The antibody Fv covers a patch of the Res toxin from Pseudomonas putida where a short helix and the loop after it lie beside a second helical stretch. The surface mixes exposed backbone and aliphatic side chains with arginines and acidic residues.

Target sequence: MILWRISAYADLSGTGGLRVSGRWHQAGRPVVYAATSPPGAMLEVLVHLEIDPEDFPTTMRLLRIELPDTVSQAQLPALQPGWSAQPELTRTLGNRFLDDCSALLLPVPSAIMPSTTNYLFNPRHPQAQSAKIQVEDFTPDSRLF

Starting Fv: VH: QVQLQESGPGLVKPSETLSLTCTVSGFSVSDSNLHWVRQAPGKGLEWLGVIFPGGYIFYNTPFTSRLTISVDTSKNQFSLKLSSVTAADTAVYYCARDDDGVLDHWGQGTLVTVSS VL: EIVLTQSPDFQSVTPKEKVTITCRASQSVDTSLHWYQQKPDQSPKLLIKHASTLQSGIPSRFSGSGSGTDFTLTINSLEAEDAATYYCQQSDSYPFTFGQGTKLEIK

Modelled complex:
Amino acid sequence: MILWRISAYADLSGTGGLRVSGRWHQAGRPVVYAATSPPGAMLEVLVHLEIDPEDFPTTMRLLRIELPDTVSQAQLPALQPGWSAQPELTRTLGNRFLDDCSALLLPVPSAIMPSTTNYLFNPRHPQAQSAKIQVEDFTPDSRLF
Amino acid sequence: QVQLQESGPGLVKPSETLSLTCTVSGFSVSDSNLHWVRQAPGKGLEWLGVIFPGGYIFYNTPFTSRLTISVDTSKNQFSLKLSSVTAADTAVYYCARDDDGVLDHWGQGTLVTVSS
Amino acid sequence: EIVLTQSPDFQSVTPKEKVTITCRASQSVDTSLHWYQQKPDQSPKLLIKHASTLQSGIPSRFSGSGSGTDFTLTINSLEAEDAATYYCQQSDSYPFTFGQGTKLEIK
């Protein structure tokens, strides 16, 4: 299976998750958030950017993450309506996945795009070593900002 | 049952290295996020750094060149070294345990005075 | 770095009154904001975790509310033992940061 990430860093260490909380985790846990397509990864990045035109990043890194189709996946319980506005709930679920470390991936719904699945990747899981990454530098089209 | 206790010299000369040890009981230093926090007399709390179970360390930005945090699992201790101290480093130093970002247990604190 | 600004810096209060202390974050910390009480010559003591969860053993007159950037600690009926300095702390990102403190004194 192929997952995608746009990041300043060209690795799957998840040290950004140690430093900063996200929707599905609290800071202090290594984690990588990944999308199923490059446009999906770009959309997720765009909703979090606060950029003046003069400060536009000249380069971003597109990571192509290749995993065996046999890697383990956990499963969220059914989510109630309004879950995207409840970071306490989503962080509790993601923290449990990361702390249990019983699977490599957790499929999660996108809070931004309907009918879209993203993934949490747990760098501490033994299967994380099976990942192969390819890195491509690119300059985003300025019309995206 | 969870306890943290700071120890070390109460007086350090300017330009020397401040060295403190936190001894913990009721849990293992290898299982928790462990923090150093200080408070200058009459001032607020200042976060210094953390060490994670995997050995990752974050230092507060002003201290990145002077601060070292380390762990001794055989003694169930973790330590702080602050080099090149000045009078501005005079403070009460606390060690603390974090539970999900919350500093839920603190040592009693130890005053370190930097004076010639 | 996330800056936490408390208000007021100092307040002189009468027993049994309601006290409100605010903490404003320079960016959203969601609910990763915690409140501590510190009495003279003592370590900080956890009161409220995750914006609104009362720590075990803390009197129910203490409560917390808020999310995002604006948070409130409330003491619903002040007691003399509540004279202390109060700090907020965020854990949304490293470095962890504290507010500058709010000192409450009894009139």

Numbering runs sequentially along each chain rather than by an antibody scheme, and antibody residues are labelled heavy-chain or light-chain. Every structure and binding change here is computed rather than measured.

## Round 1: light-chain S91L

Light-chain Ser91, in CDR-L3, only grazes target Ser21 and Ala27. For the S91L variant, predicted binding deteriorates sharply, and the starting design remains the incumbent. The leucine makes a backbone hydrogen bond to target Gln26, while light-chain Asp30 loses its packing against target Arg91. The extra bulk probably disturbs how the neighbouring loops sit.

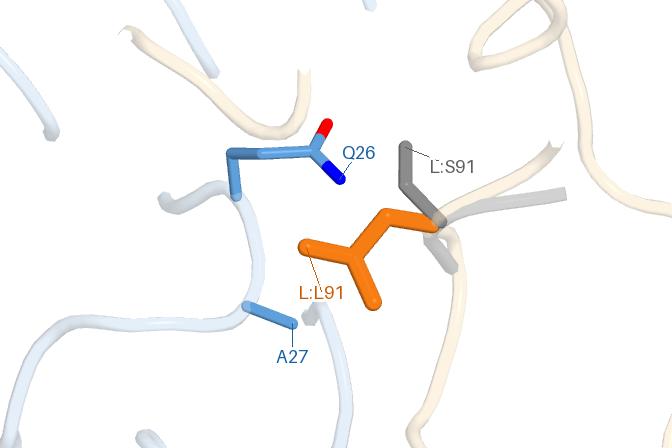
Light-chain S91L near target Gln26 and Ala27, with the old side chain gray, the new one orange and target residues blue. Dashes in these pictures mark polar contacts in a single prediction; the description keeps to bonds found in a majority of the models.

## Round 2: light-chain D30Y

In CDR-L1, light-chain Asp30 lies against target Pro87 and forms a salt bridge with target Arg91. With D30Y, predicted engagement is comparable to the incumbent's, and the substitution is not kept. Tyrosine holds on to Pro87 but gives up Arg91, and light-chain Thr31 gains a hydrogen bond to target Glu88. This salt bridge seems dispensable.

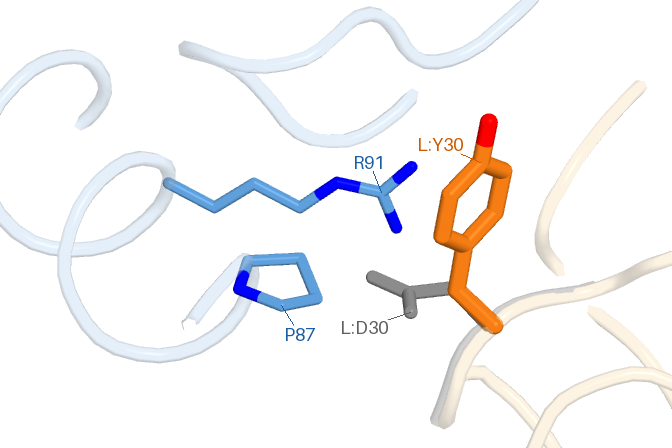
Light-chain D30Y beside target Pro87 and Arg91.

## Round 3: heavy-chain P53V

Heavy-chain Pro53, in CDR-H2, has no lasting contact with the target. I'd call P53V a winner for predicted binding, and it becomes the incumbent. Valine rests against target Arg124 and hydrogen-bonds to it through the backbone. Heavy-chain Asn33 also gains a hydrogen bond to the backbone of target Gly28, though heavy-chain Phe58 leaves target Leu18. Removing the proline ring may let the loop settle closer.

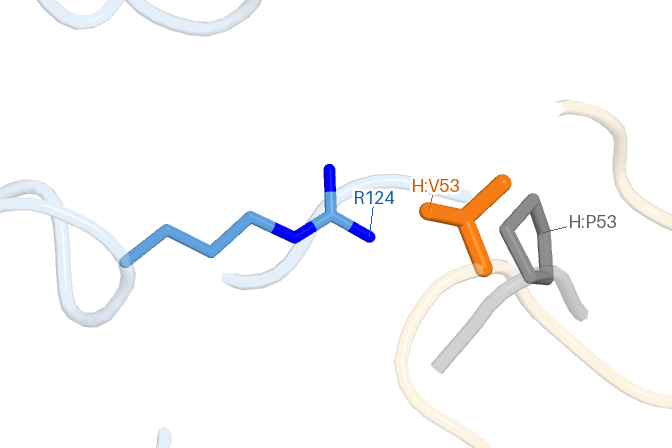
Heavy-chain P53V with target Arg124.

## Round 4: heavy-chain N33W/light-chain D92Y

Heavy-chain Asn33, in CDR-H1, holds that bond to target Gly28. Light-chain Asp92, in CDR-L3, pairs with target Arg91 and bonds through its backbone to target Ser21. For the N33W/D92Y variant, modelled binding deteriorates.

Tryptophan lies against target Gly28 and Arg29 without the hydrogen bond, and heavy-chain Phe52 loses target Leu18 and Gly28. Tyrosine keeps the Ser21 bonds but forfeits the salt bridge. Either substitution could be responsible.

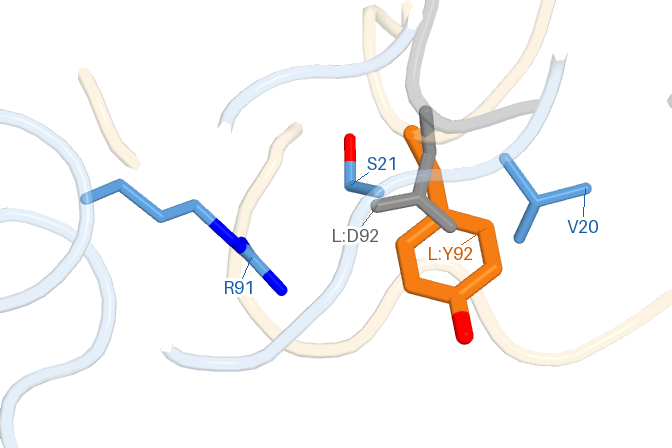
Light-chain D92Y among target Val20, Ser21 and Arg91.

## Round 5: light-chain T31Y

Light-chain Thr31, in CDR-L1, just brushes target Glu88. T31Y leaves predicted engagement about level with the incumbent's and is set aside. The ring reaches target Gln26, Glu88 and Arg91, with a hydrogen bond to Gln26. Meanwhile heavy-chain Val53 loses its bond to target Arg124 and heavy-chain Tyr56 leaves target Thr15, so gains and losses may cancel.

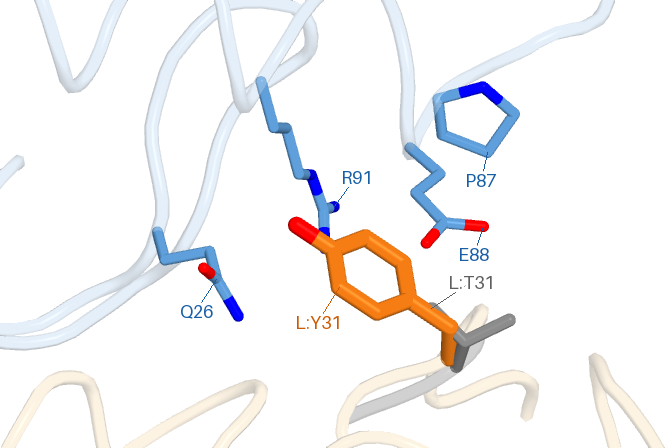
Light-chain T31Y with target Gln26, Pro87, Glu88 and Arg91.

## Round 6: light-chain S93I

Light-chain Ser93, in CDR-L3, sits against target Val20. I'd call S93I neutral for predicted binding, so serine stays. Isoleucine touches the same valine, and light-chain Asp92 adds a hydrogen bond to target Ser21. The larger hydrophobic side chain apparently finds little more to bury.

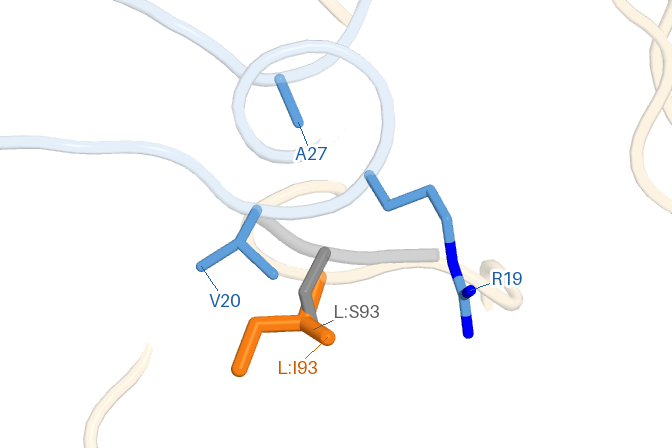
Light-chain S93I near target Arg19, Val20 and Ala27.

## Round 7: heavy-chain V53L/light-chain S93A

Heavy-chain Val53 engages target Arg124, and light-chain Ser93 touches target Val20. For the V53L/S93A variant, binding is expected to weaken. Alanine preserves the Val20 contact, but leucine loses both the packing and the backbone bond at Arg124. I suspect that leucine fits less well than the shorter, branched valine, although the pair does not isolate it.

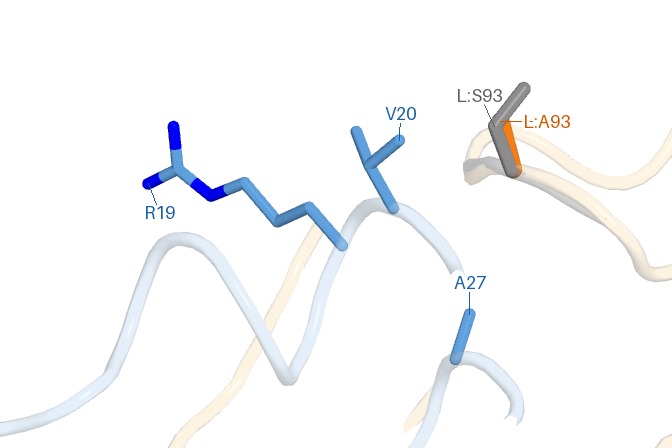
Light-chain S93A near target Arg19, Val20 and Ala27.

## Round 8: light-chain D30S/S93A

Light-chain Asp30 contacts target Pro87 and Arg91, while light-chain Ser93 meets target Val20. With D30S/S93A, predicted engagement improves slightly, and both substitutions join heavy-chain P53V in the incumbent. The new serine only skims Pro87 and Arg91, with no salt bridge, and alanine still meets Val20. The contacts do not explain the gain, and neither substitution can be credited alone.

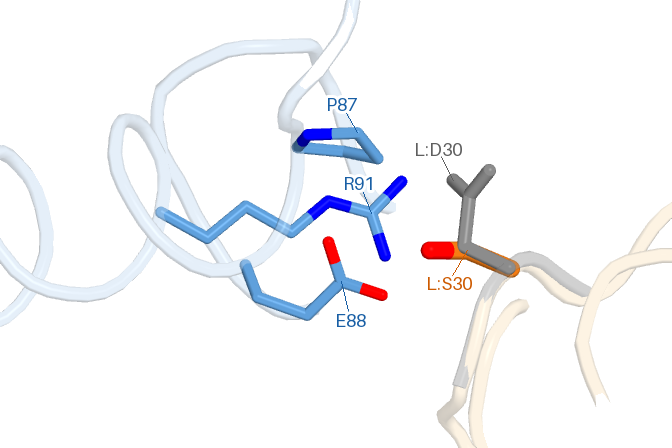
Light-chain D30S beside target Pro87, Glu88 and Arg91.

## Round 9: light-chain T31Y

In this incumbent, light-chain Thr31 rests against target Glu88. I'd call T31Y a predicted winner here, and it is carried forward. Tyrosine spreads across target Pro87, Glu88 and Arg91, without the heavy-chain losses of round 5. An aromatic ring suits proline and the aliphatic stems of charged side chains, and the changes at light-chain positions 30 and 93 may help accommodate it.

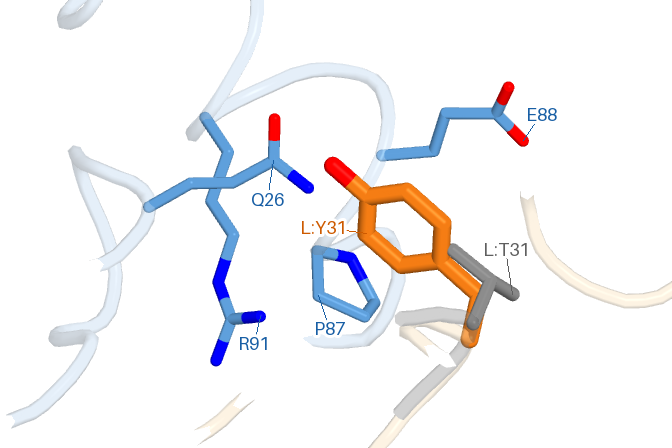
Light-chain T31Y among target Gln26, Pro87, Glu88 and Arg91.

## Round 10: light-chain Y94N

Light-chain Tyr94, in CDR-L3, lies against target Arg19 and Ala27 and shares a backbone hydrogen bond with that arginine. For the Y94N variant, computed binding deteriorates. Asparagine adds hydrogen bonds to the backbone of target Leu18 and Arg19 but loses Ala27, and heavy-chain Val53 parts from target Arg124. The polar contacts seem a poor exchange for the ring.

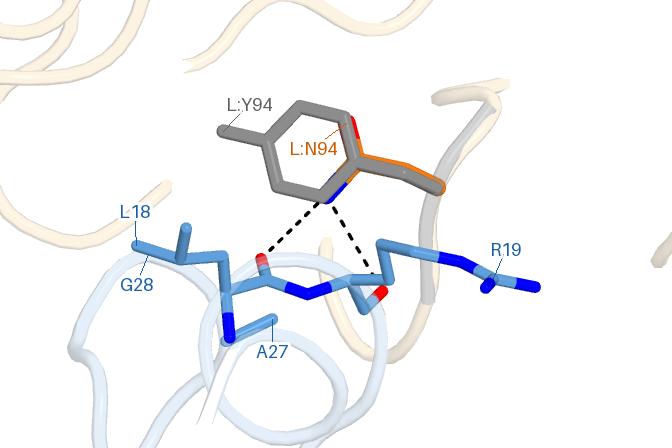
Light-chain Y94N with target Leu18, Arg19, Ala27 and Gly28.

## Round 11: light-chain D92Y

Light-chain Asp92, the partner of target Ser21 and Arg91, now changes by itself. D92Y reduces predicted engagement relative to the incumbent. The backbone bonds to Ser21 survive, but simple packing replaces the salt bridge to Arg91, and some CDR-H2 contacts slip. The negative charge probably matters, which would also fit round 4.

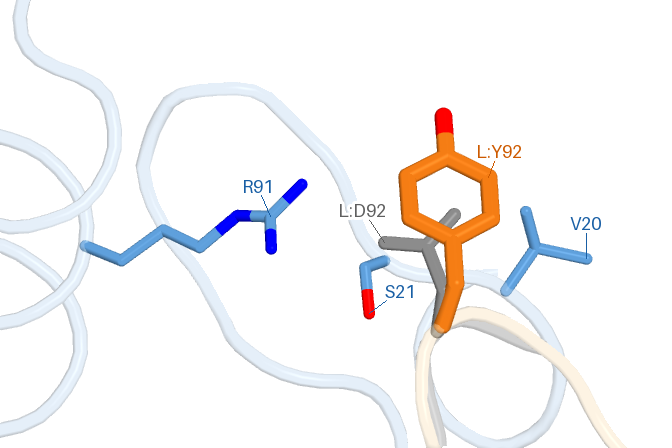
Light-chain D92Y beside target Val20, Ser21 and Arg91.

## Round 12: heavy-chain F58Q/light-chain S91Y

Heavy-chain Phe58, in CDR-H2, leans on target Arg19, and light-chain Ser91 lightly touches target Ser21 and Ala27. I'd call F58Q/S91Y a loser by a wide margin for predicted binding. The complex has no reliable arrangement, so new contacts cannot be read. Crowding at light-chain position 91 would echo round 1, but losing the phenylalanine may also contribute.

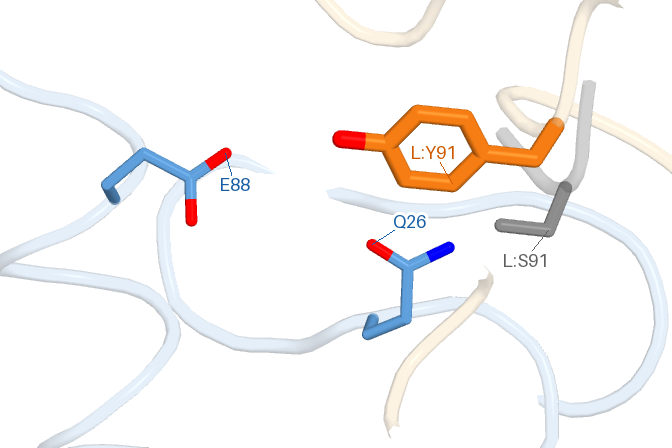
Light-chain S91Y with target Gln26 and Glu88.

## Round 13: heavy-chain Y56F/light-chain Y31D

Heavy-chain Tyr56, in CDR-H2, covers target Thr15 and Leu18, while light-chain Tyr31 covers target Pro87, Glu88 and Arg91. For the Y56F/Y31D variant, binding is predicted to weaken. Phenylalanine keeps the same partners. Aspartate retains only Glu88, bringing like charges together, and light-chain Ser32 loses its hydrogen bond to target Arg91. That makes Y31D the likelier cause, though it is not tested alone.

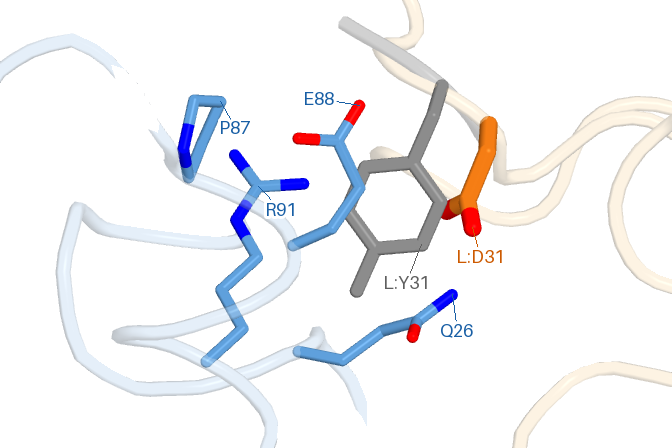
Light-chain Y31D near target Gln26, Pro87, Glu88 and Arg91.

## Round 14: light-chain D92R/A93V

Light-chain Asp92 links target Ser21 and Arg91, and light-chain Ala93 touches target Val20. With D92R/A93V, predicted engagement falls far below the incumbent's, and the Fv cannot be placed with confidence. Repulsion between the new arginine and target Arg91 is a plausible cause, especially as light-chain position 93 tolerated isoleucine earlier.

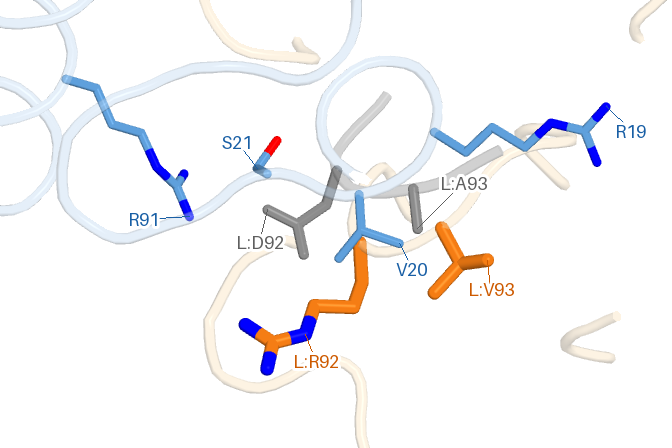
Light-chain D92R/A93V with target Arg19, Val20, Ser21 and Arg91.

## Round 15: heavy-chain F52N

Heavy-chain Phe52, in CDR-H2, lies over target Leu18 and Gly28. I'd call F52N a severe loser for modelled binding. Asparagine reaches only Gly28, heavy-chain Asn33 loses its bond to that glycine, and heavy-chain Val53 lets go of target Arg124. The ring probably both covers a nonpolar patch and positions its neighbours.

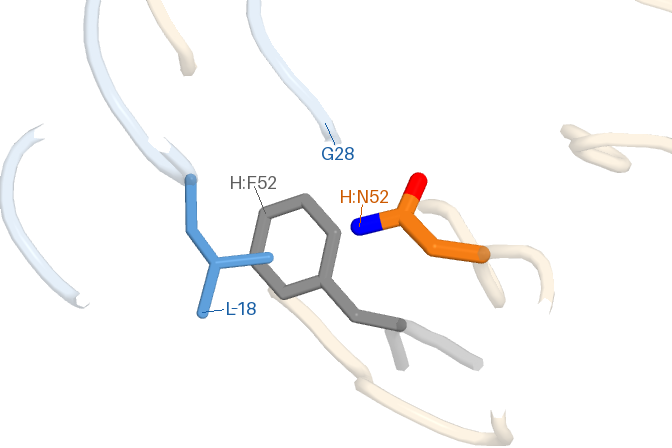
Heavy-chain F52N beside target Leu18 and Gly28.

## Round 16: heavy-chain D100T

Heavy-chain Asp100, in CDR-H3, forms a salt bridge with target Arg29 while sitting near the like charge of target Asp99. For the D100T variant, predicted binding deteriorates greatly. Threonine hardly reaches target Gln26 and Arg29, and light-chain Tyr31 comes off its helical patch. The salt bridge appears to be worth much more than relief from the nearby repulsion.

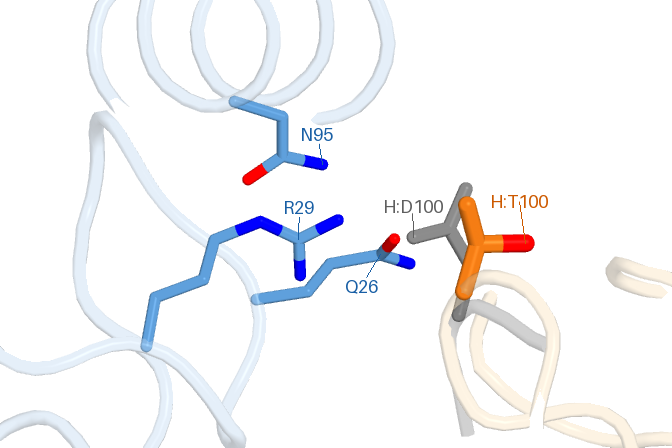
Heavy-chain D100T with target Gln26, Arg29 and Asn95.

## Round 17: light-chain Y31S

Light-chain Tyr31 spans target Pro87, Glu88 and Arg91. Y31S lowers computed engagement relative to the incumbent. Serine makes no persistent contact, and heavy-chain Tyr56 loses target Thr15. Since no charge is introduced, this suggests that losing the ring is costly in itself.

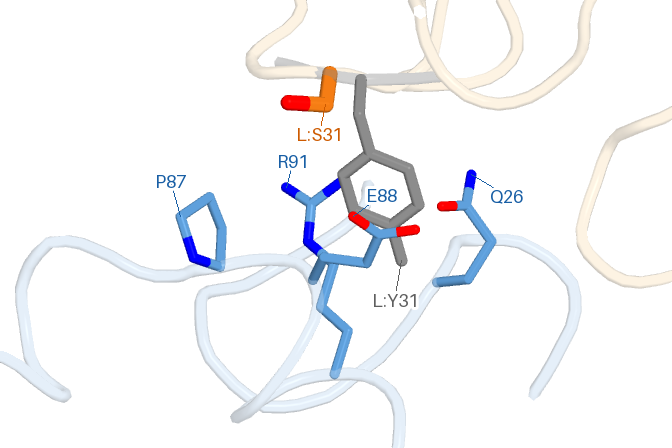
Light-chain Y31S near target Gln26, Pro87, Glu88 and Arg91.

## Round 18: light-chain D92R

Light-chain Asp92, bonded to target Ser21 and Arg91, becomes arginine with no accompanying change. I'd call D92R a major loser for predicted binding, and no dependable pose emerges. This substitution is therefore enough to produce a loss like that of round 14, probably because it turns attraction to target Arg91 into repulsion.

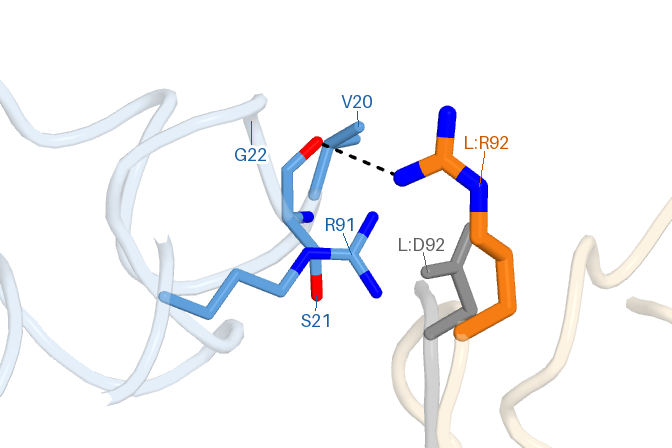
Light-chain D92R with target Val20, Ser21, Gly22 and Arg91.

## Round 19: heavy-chain F52K

Heavy-chain Phe52 presents its ring to target Leu18 and Gly28. For the F52K variant, expected binding drops steeply, and the placement is too uncertain to interpret. As with asparagine, the likely problem is loss of the flat nonpolar face, here perhaps worsened by the cost of burying a charge.

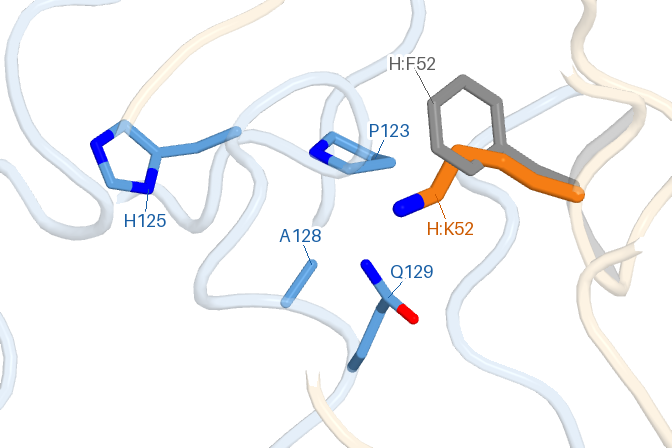
Heavy-chain F52K, with the old binder laid onto the new pose, near target Pro123, His125, Ala128 and Gln129.

## The resulting design

The best design is the incumbent from round 9, carrying heavy-chain P53V and light-chain D30S/T31Y/S93A. It is predicted to bind far better than the starting Fv, and its interface is modelled with confidence.

Final Fv: VH: QVQLQESGPGLVKPSETLSLTCTVSGFSVSDSNLHWVRQAPGKGLEWLGVIFVGGYIFYNTPFTSRLTISVDTSKNQFSLKLSSVTAADTAVYYCARDDDGVLDHWGQGTLVTVSS VL: EIVLTQSPDFQSVTPKEKVTITCRASQSVSYSLHWYQQKPDQSPKLLIKHASTLQSGIPSRFSGSGSGTDFTLTINSLEAEDAATYYCQQSDAYPFTFGQGTKLEIK

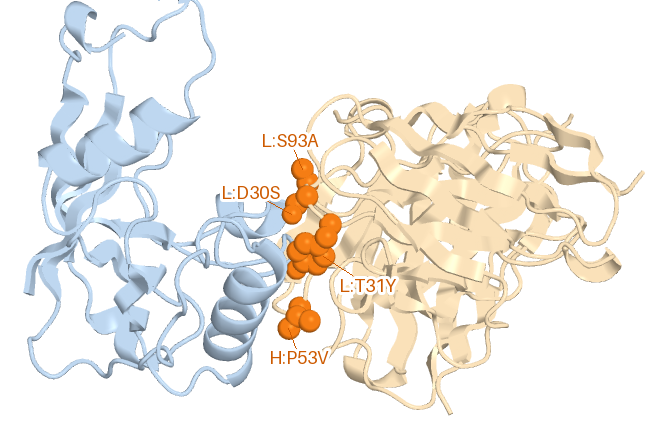
The whole final complex, with the target pale blue, the binder pale orange and side chains that differ from the start as orange spheres.

## What this target wants

The predictions favor aspartates at heavy-chain 100 and light-chain 92, facing target Arg29 and Arg91 respectively. Not every salt bridge counts equally, since the one from light-chain 30 can be given up.

They also favor aromatic rings: heavy-chain Phe52 over target Leu18 and Gly28, light-chain Tyr94 against target Arg19 and Ala27, and light-chain Tyr31 across target Pro87, Glu88 and Arg91. The last shows its benefit once light-chain Ser30 and Ala93 are in place. Valine at heavy-chain 53 suits target Arg124. Heavy-chain Asn33, Tyr56 and Phe58 and light-chain Ser32 complete the interface, though none is tested alone.

The changes to avoid, on these predictions, are bulk at light-chain 91, polar or charged replacements for the favored rings, and removal of either key aspartate, above all by putting a positive charge opposite target Arg91.